# A nanobody against a Providencia helix-turn-helix protein

The target is a DNA-binding helix-turn-helix protein from Providencia, or possibly one domain of it: MNNNHTISEIIGHKIKFIRERKKLPLQEVADAVGIDEMQQIRYEKGQSRIPIDKLKQYADYFGINMVTFFIFTEVEKKKIREHVKKTEKFIS

The starting binder is a nanobody (VHH): EVQLVESGGGLVQTGDSLRLSCAASGSIIGKYSMAWFRQAPGKQRELVARVDPEGETFYADFAKVRFTISRDTAKQTVYLQMSSLRPEDTAVYYCAVYLGKGRYWGQGTQVTVSS

Co-folded model of the target and the binder:
């Protein structure tokens, strides 16, 4: 249903990856950014847009620089490029 | 079986300091993240501070300057030192632990800060 959230999807997957690597409970991370468990799941799945202020809160909690969320792999860059290309085609 | 018992709340004046304690049953402090939350009248319960198993701390923005979370793993106690208290800090303060897939609460201790 929500298929136009390519960047949110990529960033949400990064949030999930970091949380799982640090072995943090889902509820603990949700509490740190002031949201409920269901909203945390939606962010991690890319089903909701993630506000910039929330990204700052995640970065603070994880002890990382917020710019880390925007360091994309080549696979991720390819996905972003294809999404932009699709969007331009539908608008034009 | 986990029991968390908060103590140290009370009525204080603006500008005062207060130290809350949370005694935990079992050997959970040092194994699991422990946190303090608060709930003001008519508001949702909100995170104040958290200490992880390695002793690393995290604070909500409103708490970063005025509050300090600490622990004593030998005594199985977590503390919240609060300073420069303001009327908006009036709330029930809860100790919490993150166990597996759950978050478990103590009974809470009332802190009331008068003008």
């Amino acid at each position: 249903m929500n298929n136009n959230h390519t960047i949110s999807e990529i960033i949400g997957h990064k949030i999930k990856f970091i949380r799982e690597r640090k072995k943090l409970p889902l509820q603990e991370v949700a509490d740190a950014v002031g949201i409920d468990e269901m909203q945390q799941i939606r962010y991690e799945k890319g089903q909701s847009r993630i506000p910039i202020d929330k990204l700052k809160q995640y970065a603070d909690y994880f002890g990382i620089n917020m710019v880390t969320f925007f360091i994309f792999t080549e696979v991720e860059k390819k996905k972003i490029r294809e999404h932009v290309k699709k969007t331009e085609k539908f608008i034009s | 079986e986990v029991q968390l018992v908060e103590s140290g709340g009370g009525l204080v004046q603006t500008g005062d300091s207060l130290r809350l304690s949370c005694a935990a049953s079992g050997s959970i402090i040092g194994k699991y993240s422990m946190a303090w939350f608060r709930q003001a009248p008519g508001k949702q319960r909100e995170l104040v501070a958290r200490v992880d198993p390695e002793g690393e701390t995290f604070y909500a923005d409103f708490a970063k300057v005025r509050f300090t979370i600490s622990r004593d793993t030998a005594k199985q106690t977590v503390y919240l030192q609060m300073s420069s208290l303001r009327p908006e800090d009036t709330a029930v303060y809860y100790c919490a632990v993150y166990l597996g897939k759950g978050r478990y609460w103590g009974q809470g201790t009332q802190v009331t800060v008068s003008s």

Numbering runs sequentially along each chain, not by an antibody scheme. The target site comprises Q27, E28, D31, A32, D60 and Y61 in helices, and K23, P25 and G34 in loops. It offers acidic side chains for salt bridges and hydrogen bonds, beside nonpolar surfaces for packing.

Every structure and binding outcome here is predicted by computation, not measured. Each variant is compared with the baseline, the best design so far, and its substitutions carry forward only if it becomes the new baseline.

## The acidic helix and the Y61 patch

The first variant is R50→Y + Y98→F + R103→L. In the binder's CDR2 loop, R50 forms a salt bridge with target E28 and both hydrogen-bonds to and rests on target Y61. In CDR3, Y98 lies across target Q27, E28 and D31, hydrogen-bonding to D31, while R103 touches target Q27 and salt-bridges to D31. The variant ranks worse and cannot be placed confidently on the target. Removing two positive charges and a hydroxyl plausibly leaves the acids short of partners.

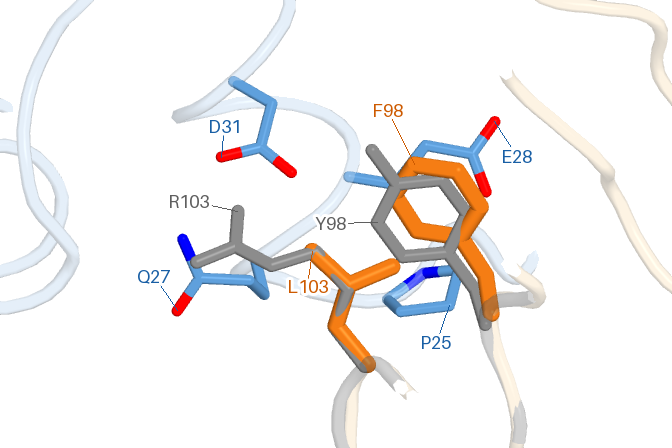
Y98→F + R103→L overlaid on the baseline pose near target Q27, E28 and D31, with old side chains gray, new ones orange and target residues blue. Dashes in these pictures mark polar contacts in a single prediction; the text follows the consensus of the predictions, so the two can differ.

S33→T + Y98→I + R103→V changes the same CDR3 pair, plus S33 in CDR1, which hydrogen-bonds to target E28. Predicted binding is weaker, with no reliable pose. Neither isoleucine nor valine can replace the side-chain bonds to target D31, which may explain the loss.

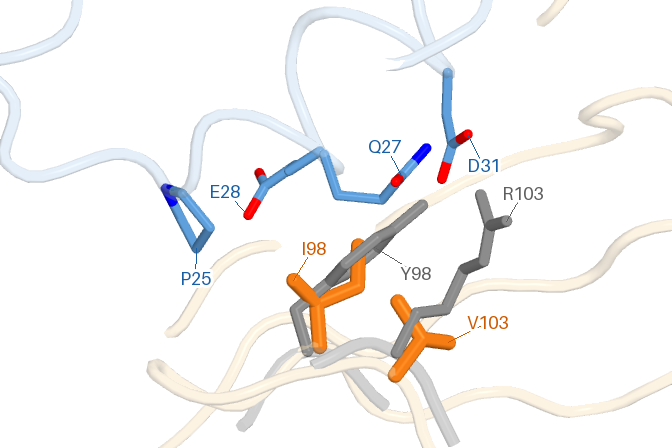
Y98→I + R103→V on the baseline pose, beside target Q27, E28 and D31.

R50→M + F58→M replaces both binder residues that lean on target Y61; F58 also touches target A32. The result is a predicted loss, and the placement is uncertain. Methionine keeps bulk, but probably cannot stand in for a charge or a flat ring.

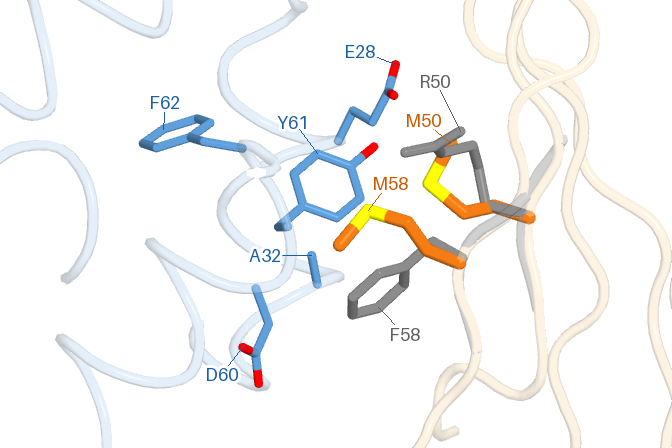
R50→M + F58→M on the baseline pose, near target E28, A32 and Y61.

Next, S33→Q + F58→Y + R103→Y alters partners of target E28, Y61 and D31, respectively. It is predicted to bind more weakly. No dependable structure emerges, though giving up the arginine's salt bridge is one likely cost.

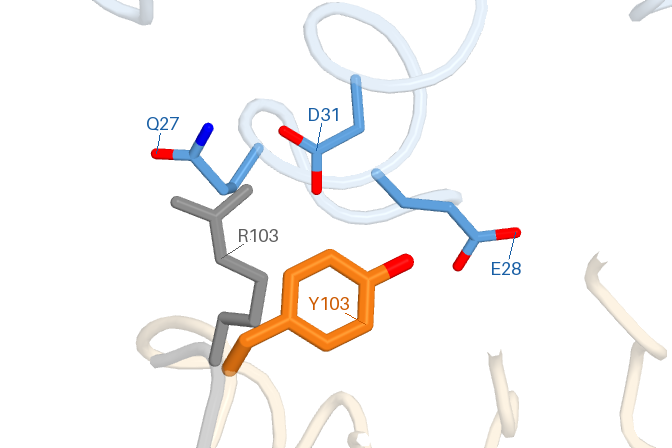
R103→Y on the baseline pose, with target Q27, E28 and D31.

R50→K + Y98→F + R103→P revisits the three residues of the first variant, which bond to target E28, Y61 and D31. This combination ranks worse, without a clear pose. Lysine keeps one charge, but target D31 loses both polar partners, and proline may distort the loop.

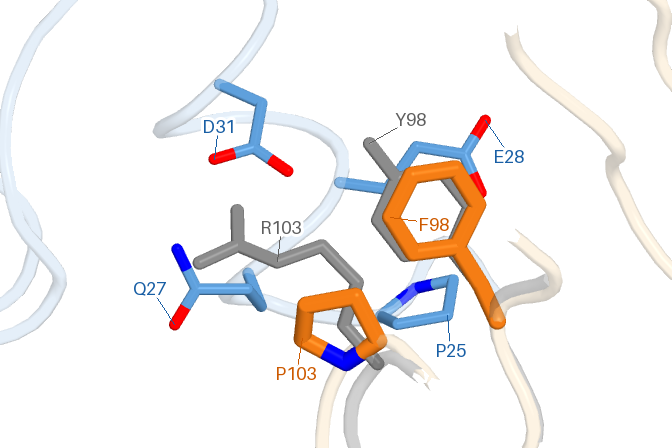
Y98→F + R103→P on the baseline pose, facing target Q27, E28 and D31.

In Y32→N + S33→T + F58→Y, binder Y32 has no steady contact, S33 bonds to target E28, and F58 rests on target A32 and Y61. The set is predicted to diminish binding and leaves the pose unresolved. An added hydroxyl at 58 may fit poorly, but this variant alone cannot assign the cause.

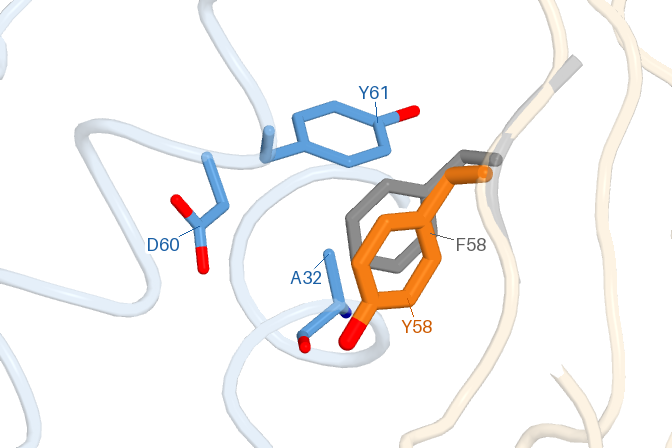
F58→Y on the baseline pose, among target A32, D60 and Y61.

## The loops around target P25 and E28

L99→E + G100→M changes CDR3 where L99 makes no lasting contact and G100 only grazes target P25. The variant ranks better and becomes the baseline. M100 now packs against P25, while E99 just brushes it. A nonpolar side chain covering the proline ring is a plausible reason, although the two substitutions are not tested apart.

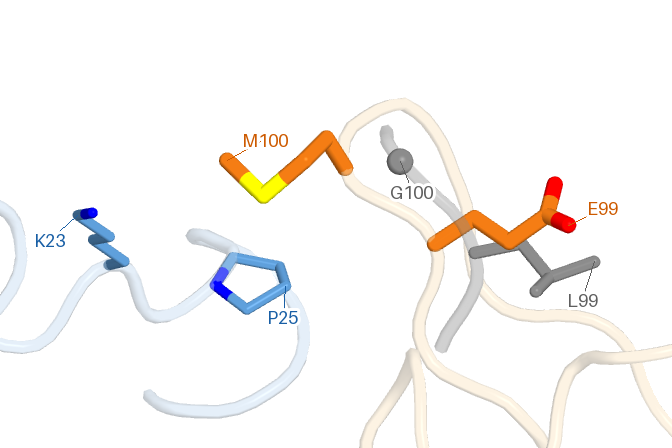
L99→E + G100→M beside target K23 and P25.

S33→N + M34→V + D52→S alters the serine bonded to target E28 and two binder residues without steady contacts. Predicted binding is stronger, so all three join the baseline. N33 keeps the hydrogen bond and also packs against E28, which may account for the gain. That gain comes even though binder R50 stops packing on target Y61 and binder D61 moves near the like-charged target D60.

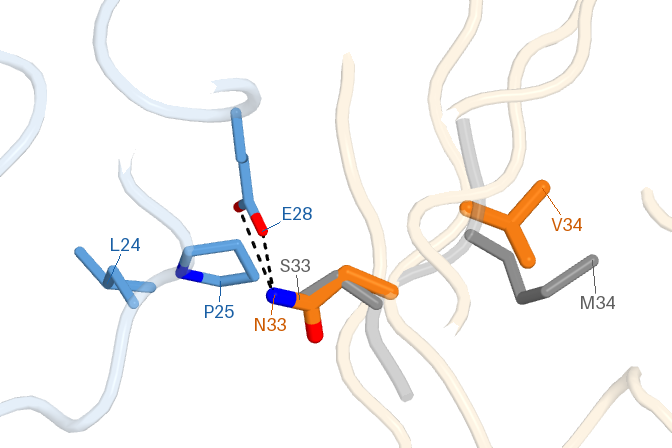
S33→N + M34→V near target L24, P25 and E28.

N33→S + R50→K + Y98→R changes three residues that touch target E28, the last also bonded to target D31. A large predicted loss follows, with no trustworthy pose. The variant is more positive, suggesting that charge alone cannot replace shape and hydrogen-bond geometry.

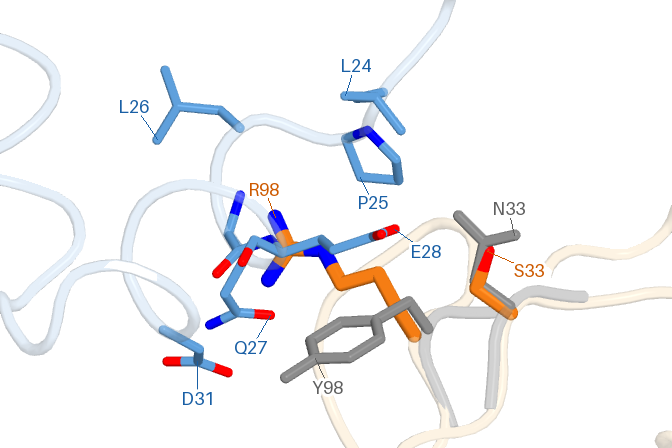
N33→S + Y98→R on the baseline pose, near target P25, Q27, E28 and D31.

K31→T + G102→K involves two binder positions with no stable target contact. Predicted binding is essentially unchanged, and the baseline stays. Neither new side chain engages the target steadily, consistent with a tolerant rim.

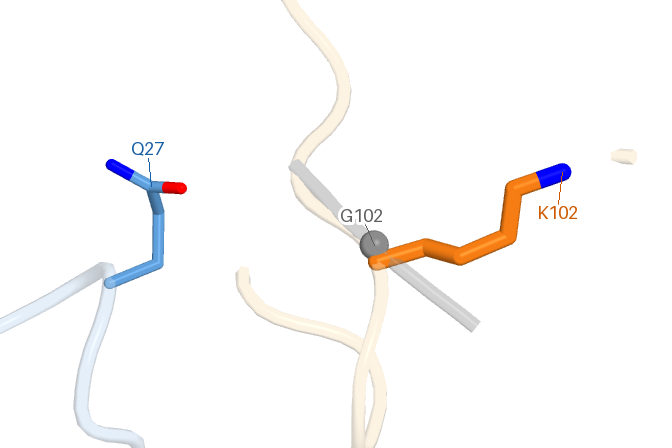
G102→K beside target Q27.

## CDR2 and CDR3 across the helical face

F58→Y + Y98→F + G102→R adds a hydroxyl to the ring now resting on target D60 and Y61, removes the one bonded to target D31, and replaces a glycine with no steady contact. It ranks far worse and has no confident placement. Since position 102 accepts lysine, the aromatic swaps are the likelier cause.

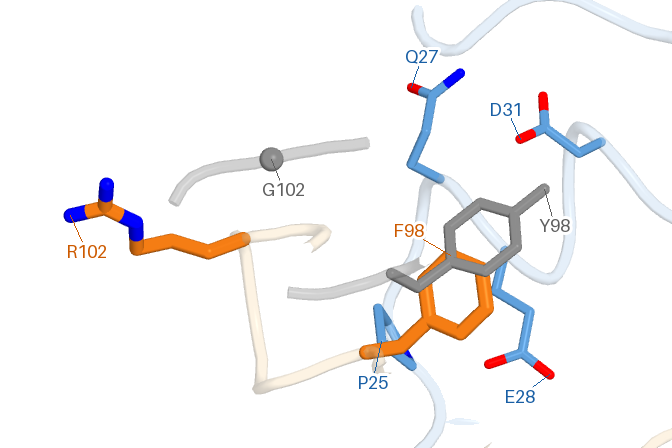
Y98→F + G102→R near target Q27, E28 and D31.

N33→T + R50→P + G102→Y replaces two partners of target E28, along with the same glycine. The variant is predicted to bind much more weakly, and its pose is unsettled. Proline cannot make the arginine's bonds to target E28 and Y61, and it may also disturb the binder's strand.

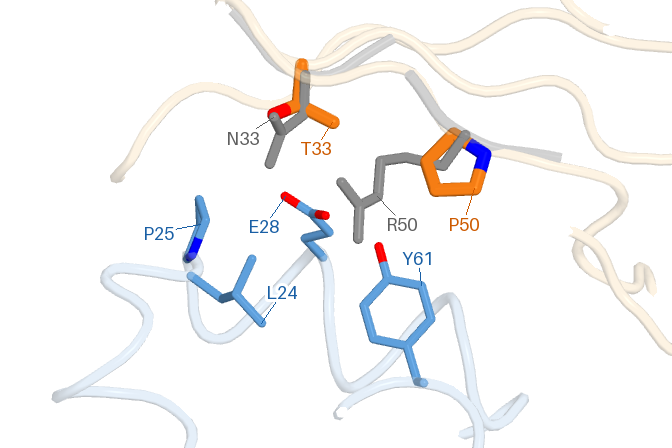
N33→T + R50→P on the baseline pose, with target E28 and Y61.

With N33→P + R50→W + Y98→W, the binder's hydrogen-bond partners for target E28, Y61 and D31 all change. Predicted binding is far weaker, and no reliable complex is found. Two bulky indoles may crowd the site, while proline offers no hydrogen-bond donor.

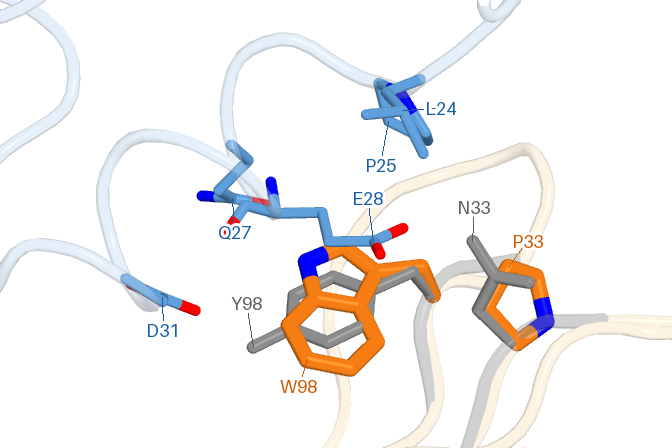
N33→P + Y98→W on the baseline pose, near target P25, E28 and D31.

F58→L + R103→K exchanges the ring on target D60 and Y61 and the arginine on target Q27 and D31. This variant ranks worse. L58 touches only Y61, and K103 keeps its packing and salt bridge with D31 but misses Q27. Binder R50 trades its bonds to target E28 and Y61 for packing on Y61, and binder F37 gains contact with target A32. The smaller side chains seem to preserve the chemistry while covering less of the site.

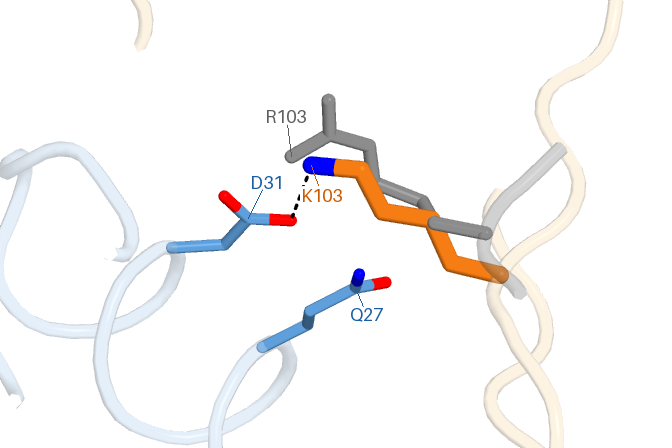
R103→K beside target Q27 and D31.

N33→V + R50→L + Y98→F puts nonpolar side chains where the binder bonds to target E28, Y61 and D31. It is predicted to diminish binding sharply. The pose is uncertain, but covering carboxylates without giving them polar partners is probably costly.

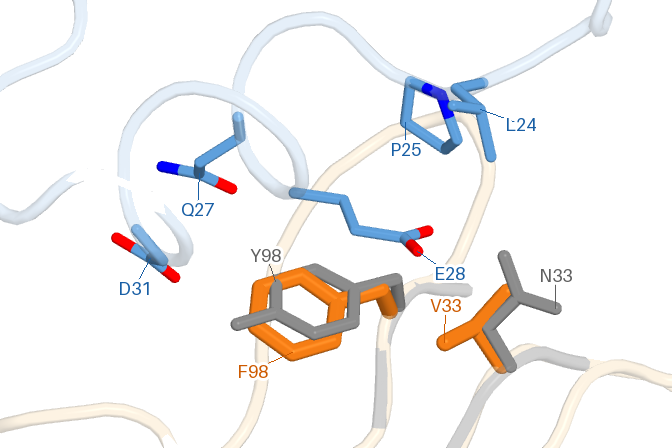
N33→V + Y98→F on the baseline pose, near target P25, E28 and D31.

R50→G + F58→I + Y98→S shrinks three side chains that together reach target Q27, E28, D31, D60 and Y61. The predicted loss is large, with no well-defined pose. Too little surface may remain to hold the target.

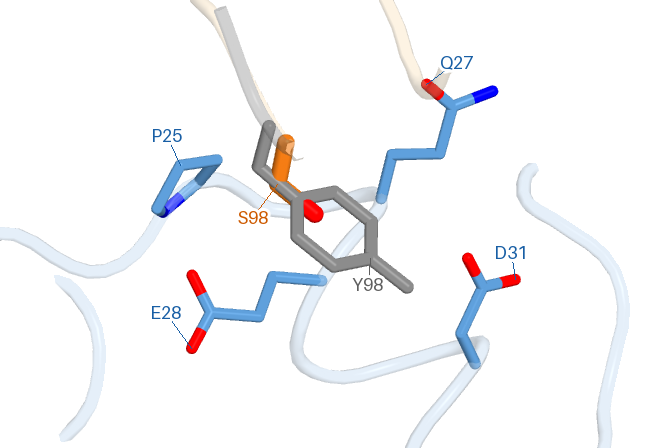
Y98→S on the baseline pose, facing target Q27, E28 and D31.

F58→Y + Y98→F changes only the rings lying against target Y61 and D31. It ranks far worse and cannot be positioned reliably, so this pair produces a large loss even without G102→R. The cause could be the added hydroxyl at 58, the missing one at 98, or both.

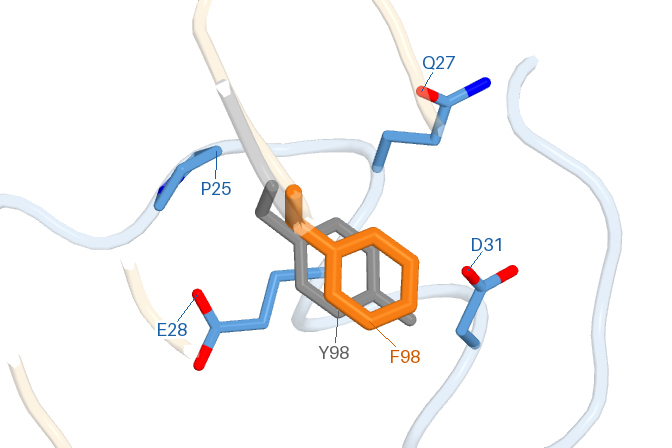
Y98→F with target P25, Q27, E28 and D31.

R50→V + Y98→N + R103→N replaces the arginines paired with target E28 and D31, and the tyrosine spanning both acids. Predicted binding is much weaker, again without a dependable pose. Asparagine can donate hydrogen bonds, but it is uncharged and probably too short here.

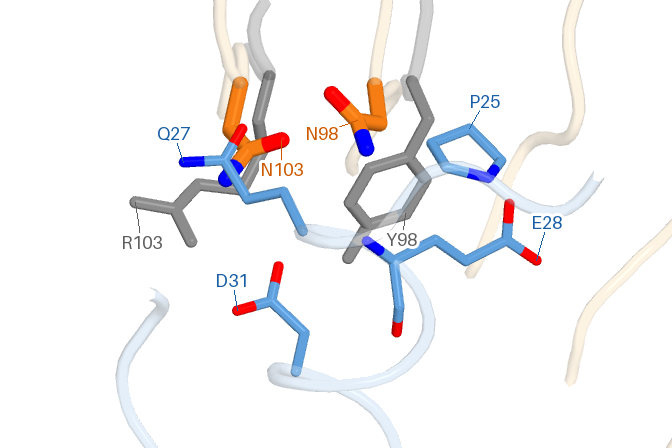
Y98→N + R103→N on the baseline pose, beside target Q27, E28 and D31.

## CDR1 and the rim near target Q27

Y32→N + N33→T + G102→K changes the asparagine that bonds to and packs against target E28, plus two residues lacking steady contacts. The variant is predicted to bind more tightly and becomes the baseline. T33 keeps both interactions with E28, K102 skims target Q27, and N32 makes no lasting contact. Binder M100 settles against target P25, while R50 regains packing on target Y61 but loses its salt bridge to E28.

These contacts do not single out a cause, though the binder may sit slightly differently. G102→K brings no gain alongside K31→T, and N32 and T33 appear in an earlier losing variant with F58→Y, which casts suspicion on that tyrosine.

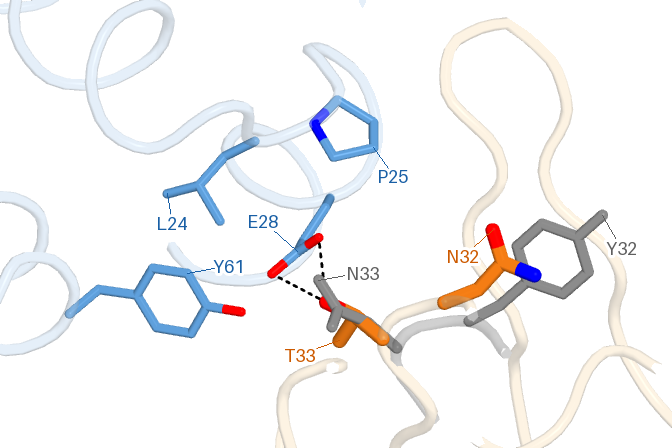
Y32→N + N33→T near target P25, E28 and Y61.

## The whole interface

The best design overall is this last baseline: EVQLVESGGGLVQTGDSLRLSCAASGSIIGKNTVAWFRQAPGKQRELVARVSPEGETFYADFAKVRFTISRDTAKQTVYLQMSSLRPEDTAVYYCAVYEMKKRYWGQGTQVTVSS

It carries Y32→N + S33→T + M34→V + D52→S + L99→E + G100→M + G102→K. It ranks far better than the start, and its modelled interface is moderately confident.

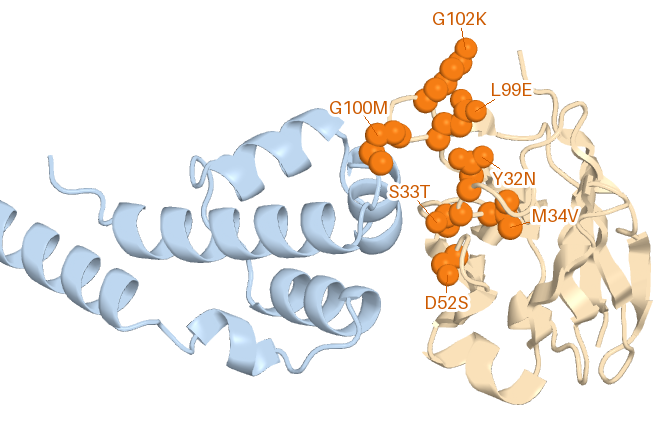
The final complex, with the target pale blue, the binder pale orange and side chains that differ from the start as orange spheres.

The predictions favor a binder that meets the target's acids with both polar bonds and packing. Binder Y98 spans target P25, Q27, E28 and D31 and hydrogen-bonds to D31. Binder R103 salt-bridges to that same acid and makes a backbone hydrogen bond with target Q27. At binder position 33, a compact polar side chain, threonine or asparagine, suits target E28.

Around target Y61, the favored binder residues are arginine at 50, for hydrogen bonding and packing, and phenylalanine at 58. In the framework, L47 rests on target A32 and Y61 and F37 on target D31, though neither is varied. At the rim, methionine at 100 offers nonpolar cover for target P25.

The predictions disfavor making the central polar residues nonpolar, shortening them, or assuming that similar side chains are interchangeable. Every variant that alters binder R50, F58, Y98 or R103 ranks worse, although none changes just one residue. The predicted gains come from keeping those four and adjusting the positions around them.